Client: The target is a MOSC domain-containing protein from Wenzhouxiangella sp.: MLKYVSLLETRAGGGSRQTGARLKDDGTILIEGHDLGPGVDVFLGAGMTEYEWALSIKPPGVRALKMALACDDDVLAALGQRFSGDASADLQPFLDSNDVPYEFWSRLGE

My starting antibody Fv, with HC and LC each numbered sequentially, is: VH: QVQLQHSGGGLEQPGGSLRISCAASGFTPGFRYASWVRQAPGKGLQWVSTIILSNGETHYADSVRGRFTVSRDTSKNMVYLQMNSLRVEDTALYYCVKAMSDEQFWGQGTLVTVSS VL: DIQMTQSPATLSVSPGETVTLSCRASQSISSYVAWYRHKAGQAPMILVSGASTRASGAPARFSGSGYGTEFTLTITSLQSEDFAVYYCLQYKSKGSTFGQGTKVEVK

Computed backbone of the complex, before any changes:
């Protein structure tokens, strides 16, 4: 069973953008993103070049997610098959439309 | 794809108040800030304010500090600009700008007219 | 505030020409400069950030350079959509400042 799946990774403008899904020991799925590099700090001021965010789906929500995916077993593999590349942009709308509960957080750093 | 929808705007008298807003649709967790940029008739672009979406920290141009307040509602993916003590020189097309990675997404602009 | 001064104010050129636009900062801003194209009736488009890094989605004919106080944007082989107003933006501090713009118009 996968512990991590990459959904999106791009390099452009001298920086990077990464999105992935991770399975934690407590059964929580963390859908996370990480932006680095130049261009991130336009309108922010020098040095604000790192941005992180995550959607946290706890075990009751993981059961709902498995039902929405019609997934029997490896939920991260199913996410990777369905929501990779350009399709990664559909993941949050998919969670919302299927009433999969999640918590959101983000952090902007230097 | 990400789209920004503006709302609000209109005509107001000097000393009045107006609120304009900006909504994002599509994939939104990647937005790290929103900014307001305005263009008065016949003039260039002017940065007005920025709000950092993760913590709510705000920054303002000197010309609007103390009169304008930028705010957010993260549950609705909304950004607002409350404009108080309006002046004729605040007349402009107001753009909402949100950024993800090195990309910027601009709304079409909301016209605010301040005149007697 | 850091002031950004653009030159020339207006540039009259033919399609297919190569042009260079200039921007000067009132104090050193290292490389914290972005360039925008703004066509009438459309939202501004970021072309370059970090003085020389082309933004995602910006056409390859745009290139920027400079460091400190003097910056340029070069547009090779002007296209019809490039007849527009161009702005530089400083973002070294948390208060950003646009230059006054350079209008590029058809000769």

Consultant: All structures and binding effects here are computed, not measured.

Client: What does HC G30S + HC R32E + HC I52H + LC K94R do?

Consultant: It is predicted to bind far worse, with no reliable placement. In the baseline, HC R32 hydrogen-bonds to the target's G39 and V40 backbone, and HC I52 rests against target L44 and L108. Reversing a charge and making a hydrophobic contact polar could both hurt.

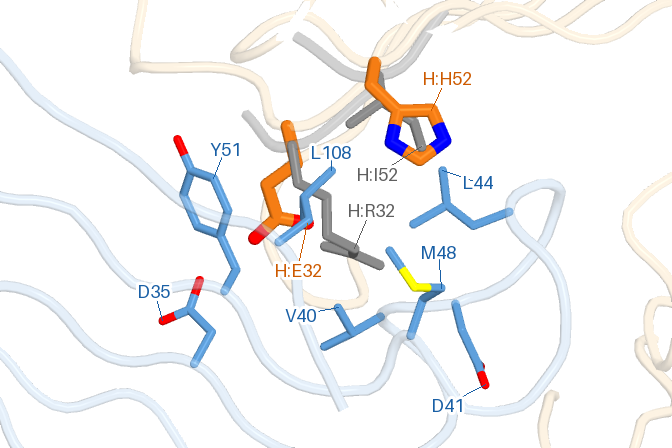
HC R32E + HC I52H near target D41, L44 and L108, with old side chains gray, new ones orange and target residues blue. Each close-up shows one of several predicted models, with close polar atoms joined by dashes; only those that persist from model to model count as bonds in the text.

Client: And HC F31I + HC R32N + HC S101N + LC Y91M?

Consultant: A large predicted loss, again without a dependable structure. Besides replacing HC R32, it removes the LC Y91 ring from target D41 and V42. No mutation can be singled out.

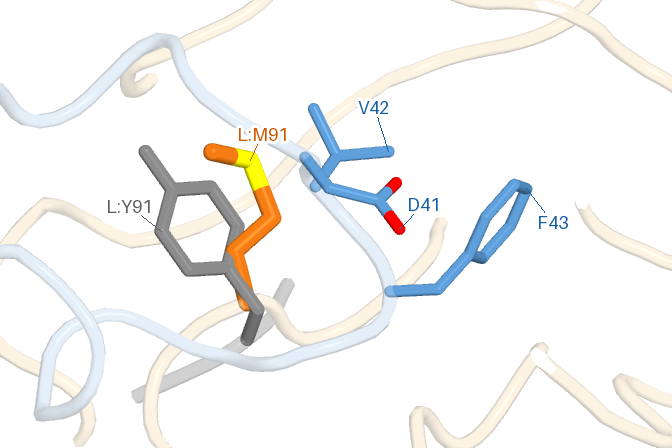
LC Y91M beside target D41, V42 and F43.

Client: What about HC S54D alone?

Consultant: The predicted effect is negative. The serine lies against target S106, which may leave little room for a larger, charged group, though the mutant's position is too uncertain to tell.

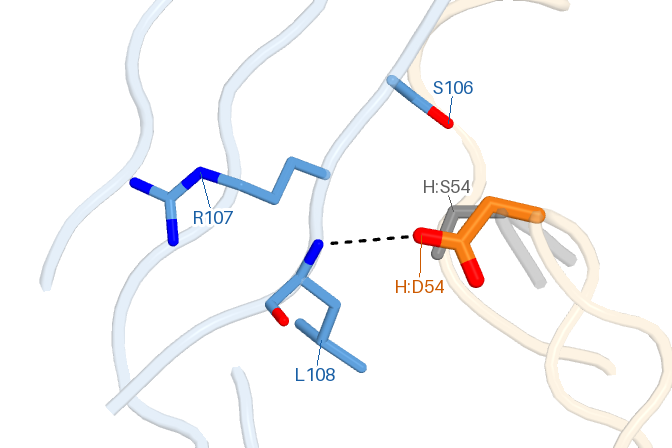
HC S54D beside target S106, R107 and L108.

Client: How does HC P29S fare?

Consultant: It is expected to enhance affinity and becomes the baseline. Serine gives up proline's contact with target L55 but keeps W53, F104 and the backbone hydrogen bond to Y51. It also offers a hydroxyl and a backbone NH, both absent in proline, and its new hydrogen bonds to target Q92 plausibly explain the gain.

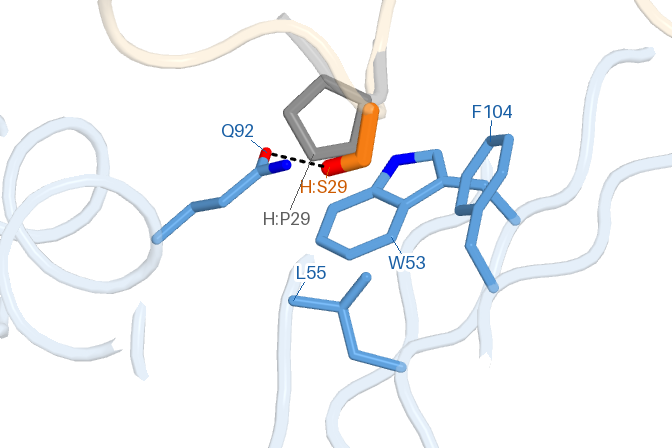
HC P29S among target W53, L55, Q92 and F104.

Client: Next is HC G26K + HC M100Q + HC Q104W + LC T53Q.

Consultant: That is predicted to diminish binding sharply, leaving no credible arrangement. HC M100 meets target R17 in the baseline, and LC T53 meets G13 and P38. The other mutations add bulk near target Q92 and F43, so crowding is possible.

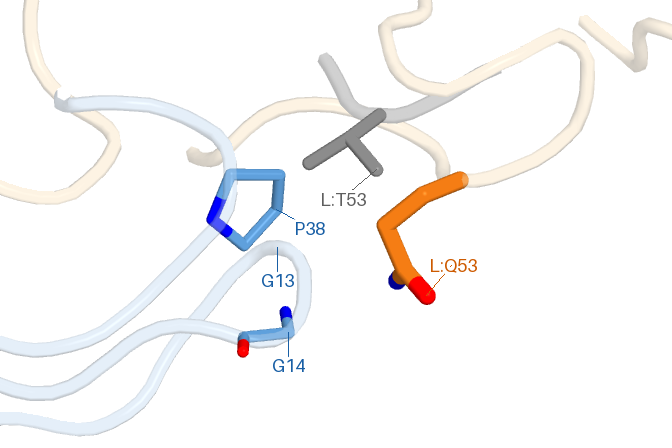
LC T53Q near target G13, G14 and P38.

Client: What happens with HC S101G?

Consultant: Predicted binding is about unchanged, so the baseline stays. Glycine loses the contact with target R17 but retains the backbone hydrogen bond to D35, suggesting the side chain adds little here.

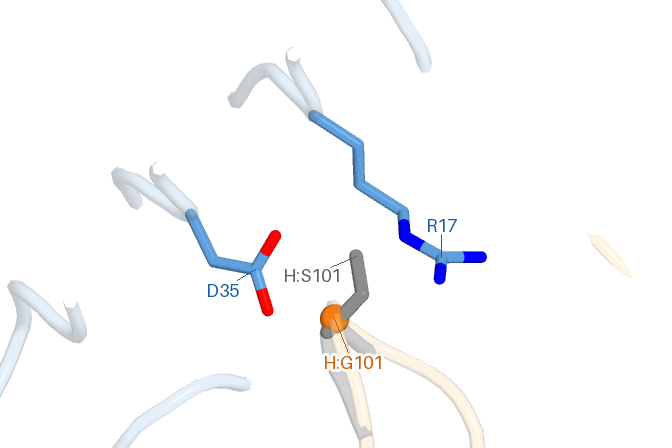
HC S101G near target R17 and D35.

Client: And HC S29T + HC D102F + LC S49P + LC L89Y?

Consultant: This design is predicted to bind worse. Threonine preserves the bonds to target Y51 and Q92, phenylalanine reaches the stretch around R17, proline meets G39, and tyrosine covers V42 and F43. However, LC K92 loses its backbone bond to target A46, and HC Y33 leaves V42. The added bulk may displace useful contacts.

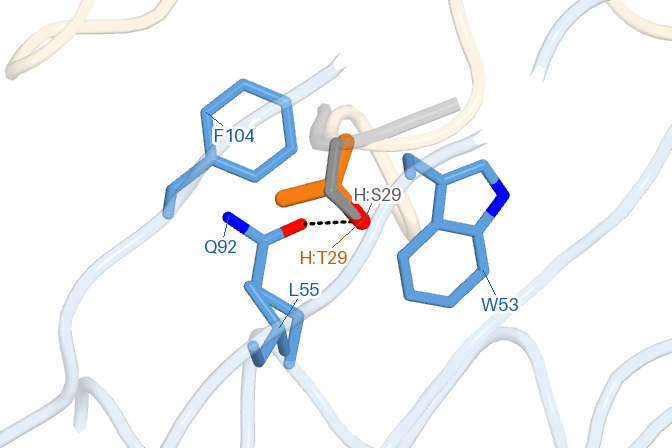
HC S29T among target W53, L55, Q92 and F104.

Client: What about HC A99S + HC M100N + LC K92Q?

Consultant: A predicted gain, and all are carried forward. The new residues make only glancing contact, and the LC 92 backbone bond to target A46 drops out. Elsewhere, HC R32 forms a salt bridge with target D41, and HC Y33 trades V42 for D41. That charge pairing may be the benefit, but no single mutation earns the credit.

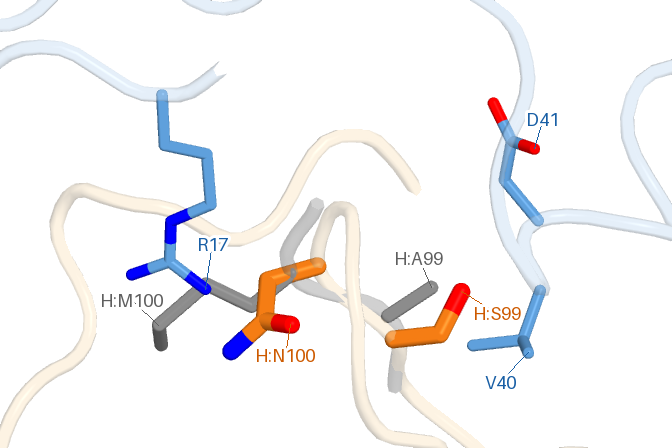
HC A99S + HC M100N near target R17, V40 and D41.

Client: How about HC F27V + HC Y33L + HC S35P + LC Y32W?

Consultant: It is expected to reduce affinity greatly. Without their rings, HC 27 loses target W53 and HC 33 loses D41. Proline still touches target F43, and tryptophan still touches A46. The smaller side chains probably cover the target less well, and proline may strain its strand.

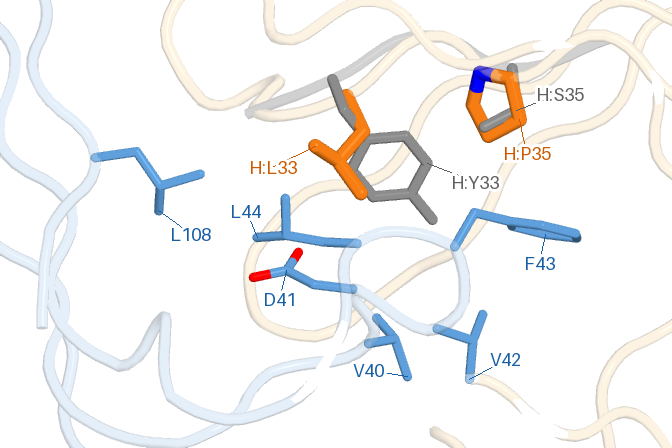
HC Y33L + HC S35P near target D41, F43 and L44.

Client: What does HC S101G do on the present baseline?

Consultant: Now it is predicted to boost binding, and it is kept. Serine's contacts with target R17 and D35 go, the backbone bond to V40 stays, and a backbone bond to D41 appears. With its neighbors at HC 99 and 100 changed, glycine may let the loop settle closer to D41.

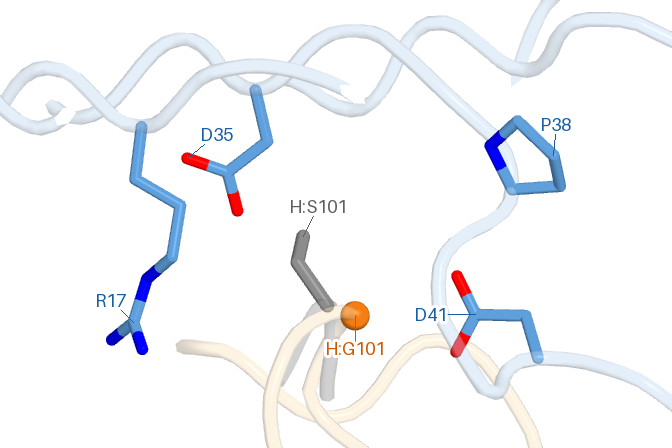
HC S101G near target R17, D35 and D41.

Client: And HC E103V?

Consultant: A predicted loss. Either residue only grazes target V40, but HC R32 loses contact with target D35 and sits near the positive R17. The glutamate may help indirectly by balancing those positive charges.

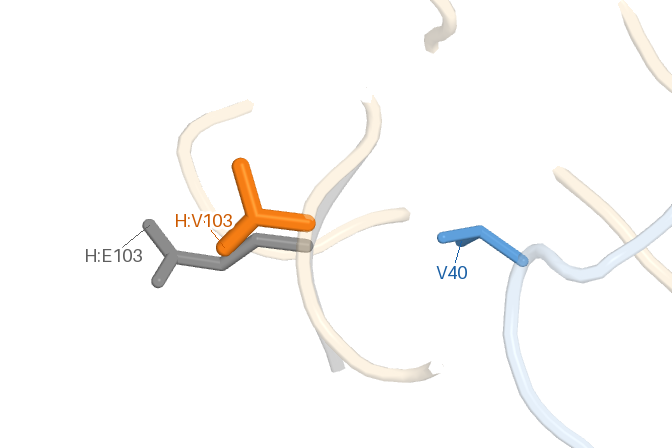
HC E103V beside target V40.

Client: Next is HC G30S + HC F31L + LC S30G + LC Y91W.

Consultant: It is predicted to bind better and becomes the baseline. Tryptophan keeps tyrosine's contacts with target V42 and G45 and the backbone bond to A46, while its broader ring also lies against P38 and A46. HC L31 preserves the backbone bond to target Y51, and both position 30 residues have little or no contact. Tryptophan is the likeliest contributor, though it is not tested alone.

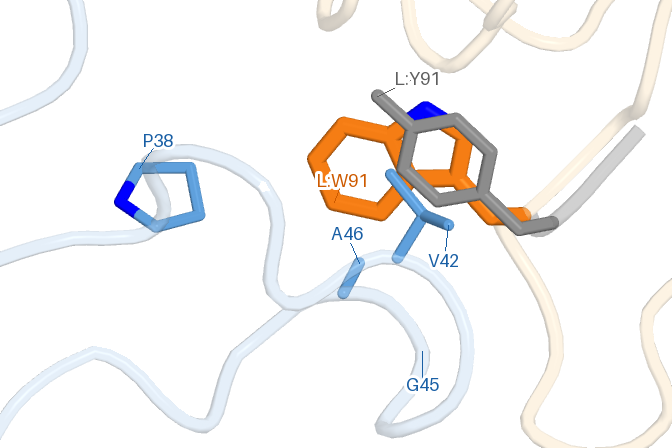
LC Y91W among target P38, V42, G45 and A46.

Client: What about HC F27M + HC R32Y + LC S96A?

Consultant: The predicted effect is strongly negative. Methionine and alanine keep their predecessors' partners. Tyrosine hydrogen-bonds to target D35 but cannot replace arginine's salt bridges to D35 and D41. HC Y33, S99 and G101 also lose D41, suggesting that arginine organizes this patch.

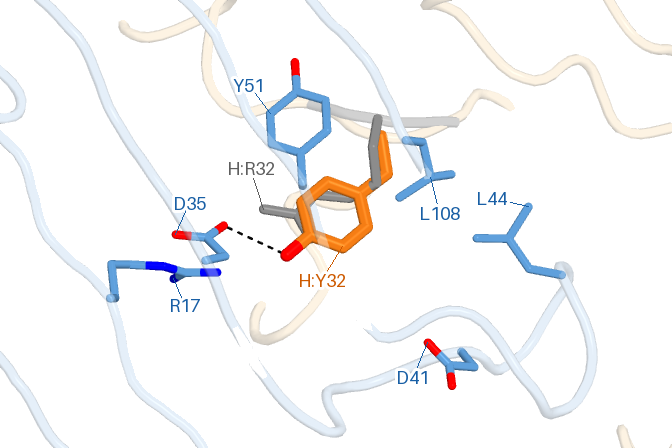
HC R32Y near target D35, D41, Y51 and L108.

Client: And HC Q104Y alone?

Consultant: It is predicted to bind much worse. Glutamine lies against target V40 and hydrogen-bonds to its backbone, whereas tyrosine engages V42 and F43. The binder shifts, breaking HC R32's salt bridge to target D41 and pulling HC Y33 off F43. The ring seems too large for the original fit.

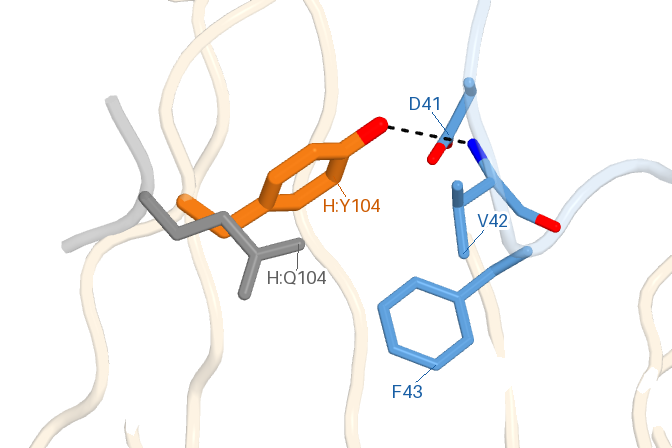
HC Q104Y near target D41, V42 and F43, with the old binder laid onto the new pose.

Client: How does HC S35V + HC Q104W + LC L89W + LC K94Q fare?

Consultant: Another large predicted loss, with no trustworthy placement. HC S35 and LC L89 line the pocket for target F43, and HC Q104 holds V40 nearby. Enlarging them together probably overfills that space.

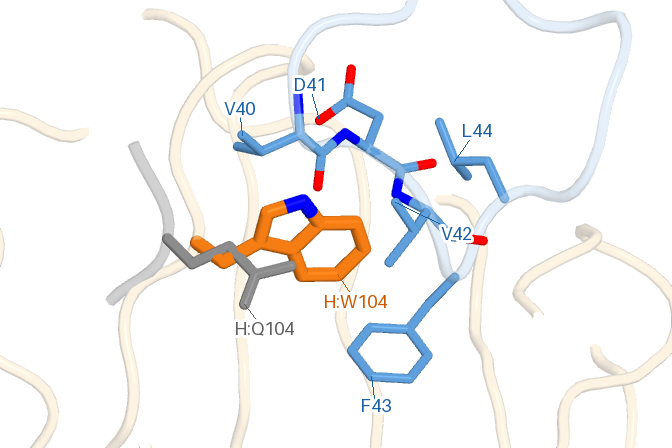
HC Q104W near target V40, V42 and F43, with the variant laid onto the earlier design's pose.

Client: What does HC R32S do?

Consultant: It is expected to reduce affinity. Serine still touches target Y51 but loses L108 and the salt bridges to D35 and D41. As a lone mutation, it supports the inference that this site needs a long, positive side chain.

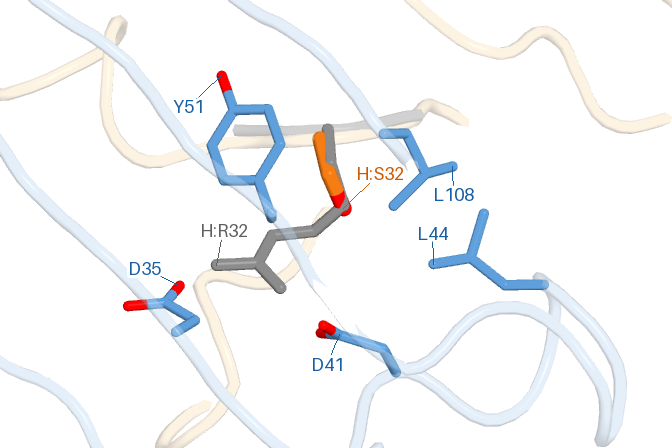
HC R32S near target D35, D41, Y51 and L108.

Client: Which design is best overall?

Consultant: The one carrying HC P29S + HC G30S + HC F31L + HC A99S + HC M100N + HC S101G + LC S30G + LC Y91W + LC K92Q. It is predicted to bind far better than the start, with a confidently modelled interface: VH: QVQLQHSGGGLEQPGGSLRISCAASGFTSSLRYASWVRQAPGKGLQWVSTIILSNGETHYADSVRGRFTVSRDTSKNMVYLQMNSLRVEDTALYYCVKSNGDEQFWGQGTLVTVSS VL: DIQMTQSPATLSVSPGETVTLSCRASQSIGSYVAWYRHKAGQAPMILVSGASTRASGAPARFSGSGYGTEFTLTITSLQSEDFAVYYCLQWQSKGSTFGQGTKVEVK

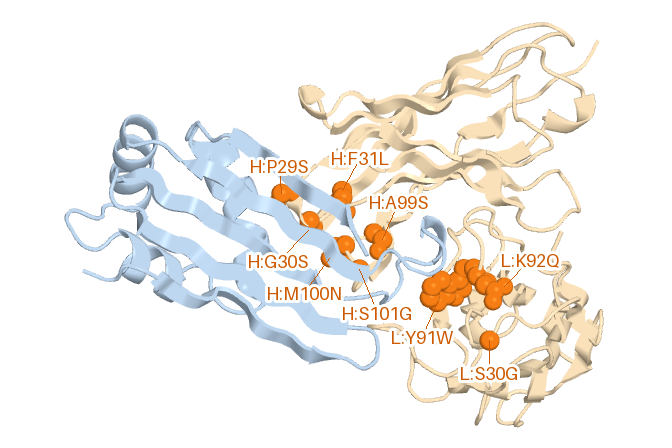
The whole final complex, with the target pale blue, the binder pale orange and side chains that differ from the start as orange spheres.

Client: What does this target want from a binder?

Consultant: The predictions favor a snug pocket for target F43, lined by HC Y33, S35, V37 and W47 and LC L89 and F98. For target D35 and D41, they favor arginine at HC 32, supported at D41 by a small polar HC S99 and a flexible HC G101.

They also favor serine at HC 29 for target Q92 and glutamine at HC 104 for the V40 backbone. Aromatics at HC 27, against target W53, and LC 91, across P38 and V42, appear useful, though that evidence comes from combined mutations.

They disfavor replacing HC R32, removing the negative charge at HC 103, putting aspartate at HC 54, and crowding the F43 pocket, especially with a ring at HC 104.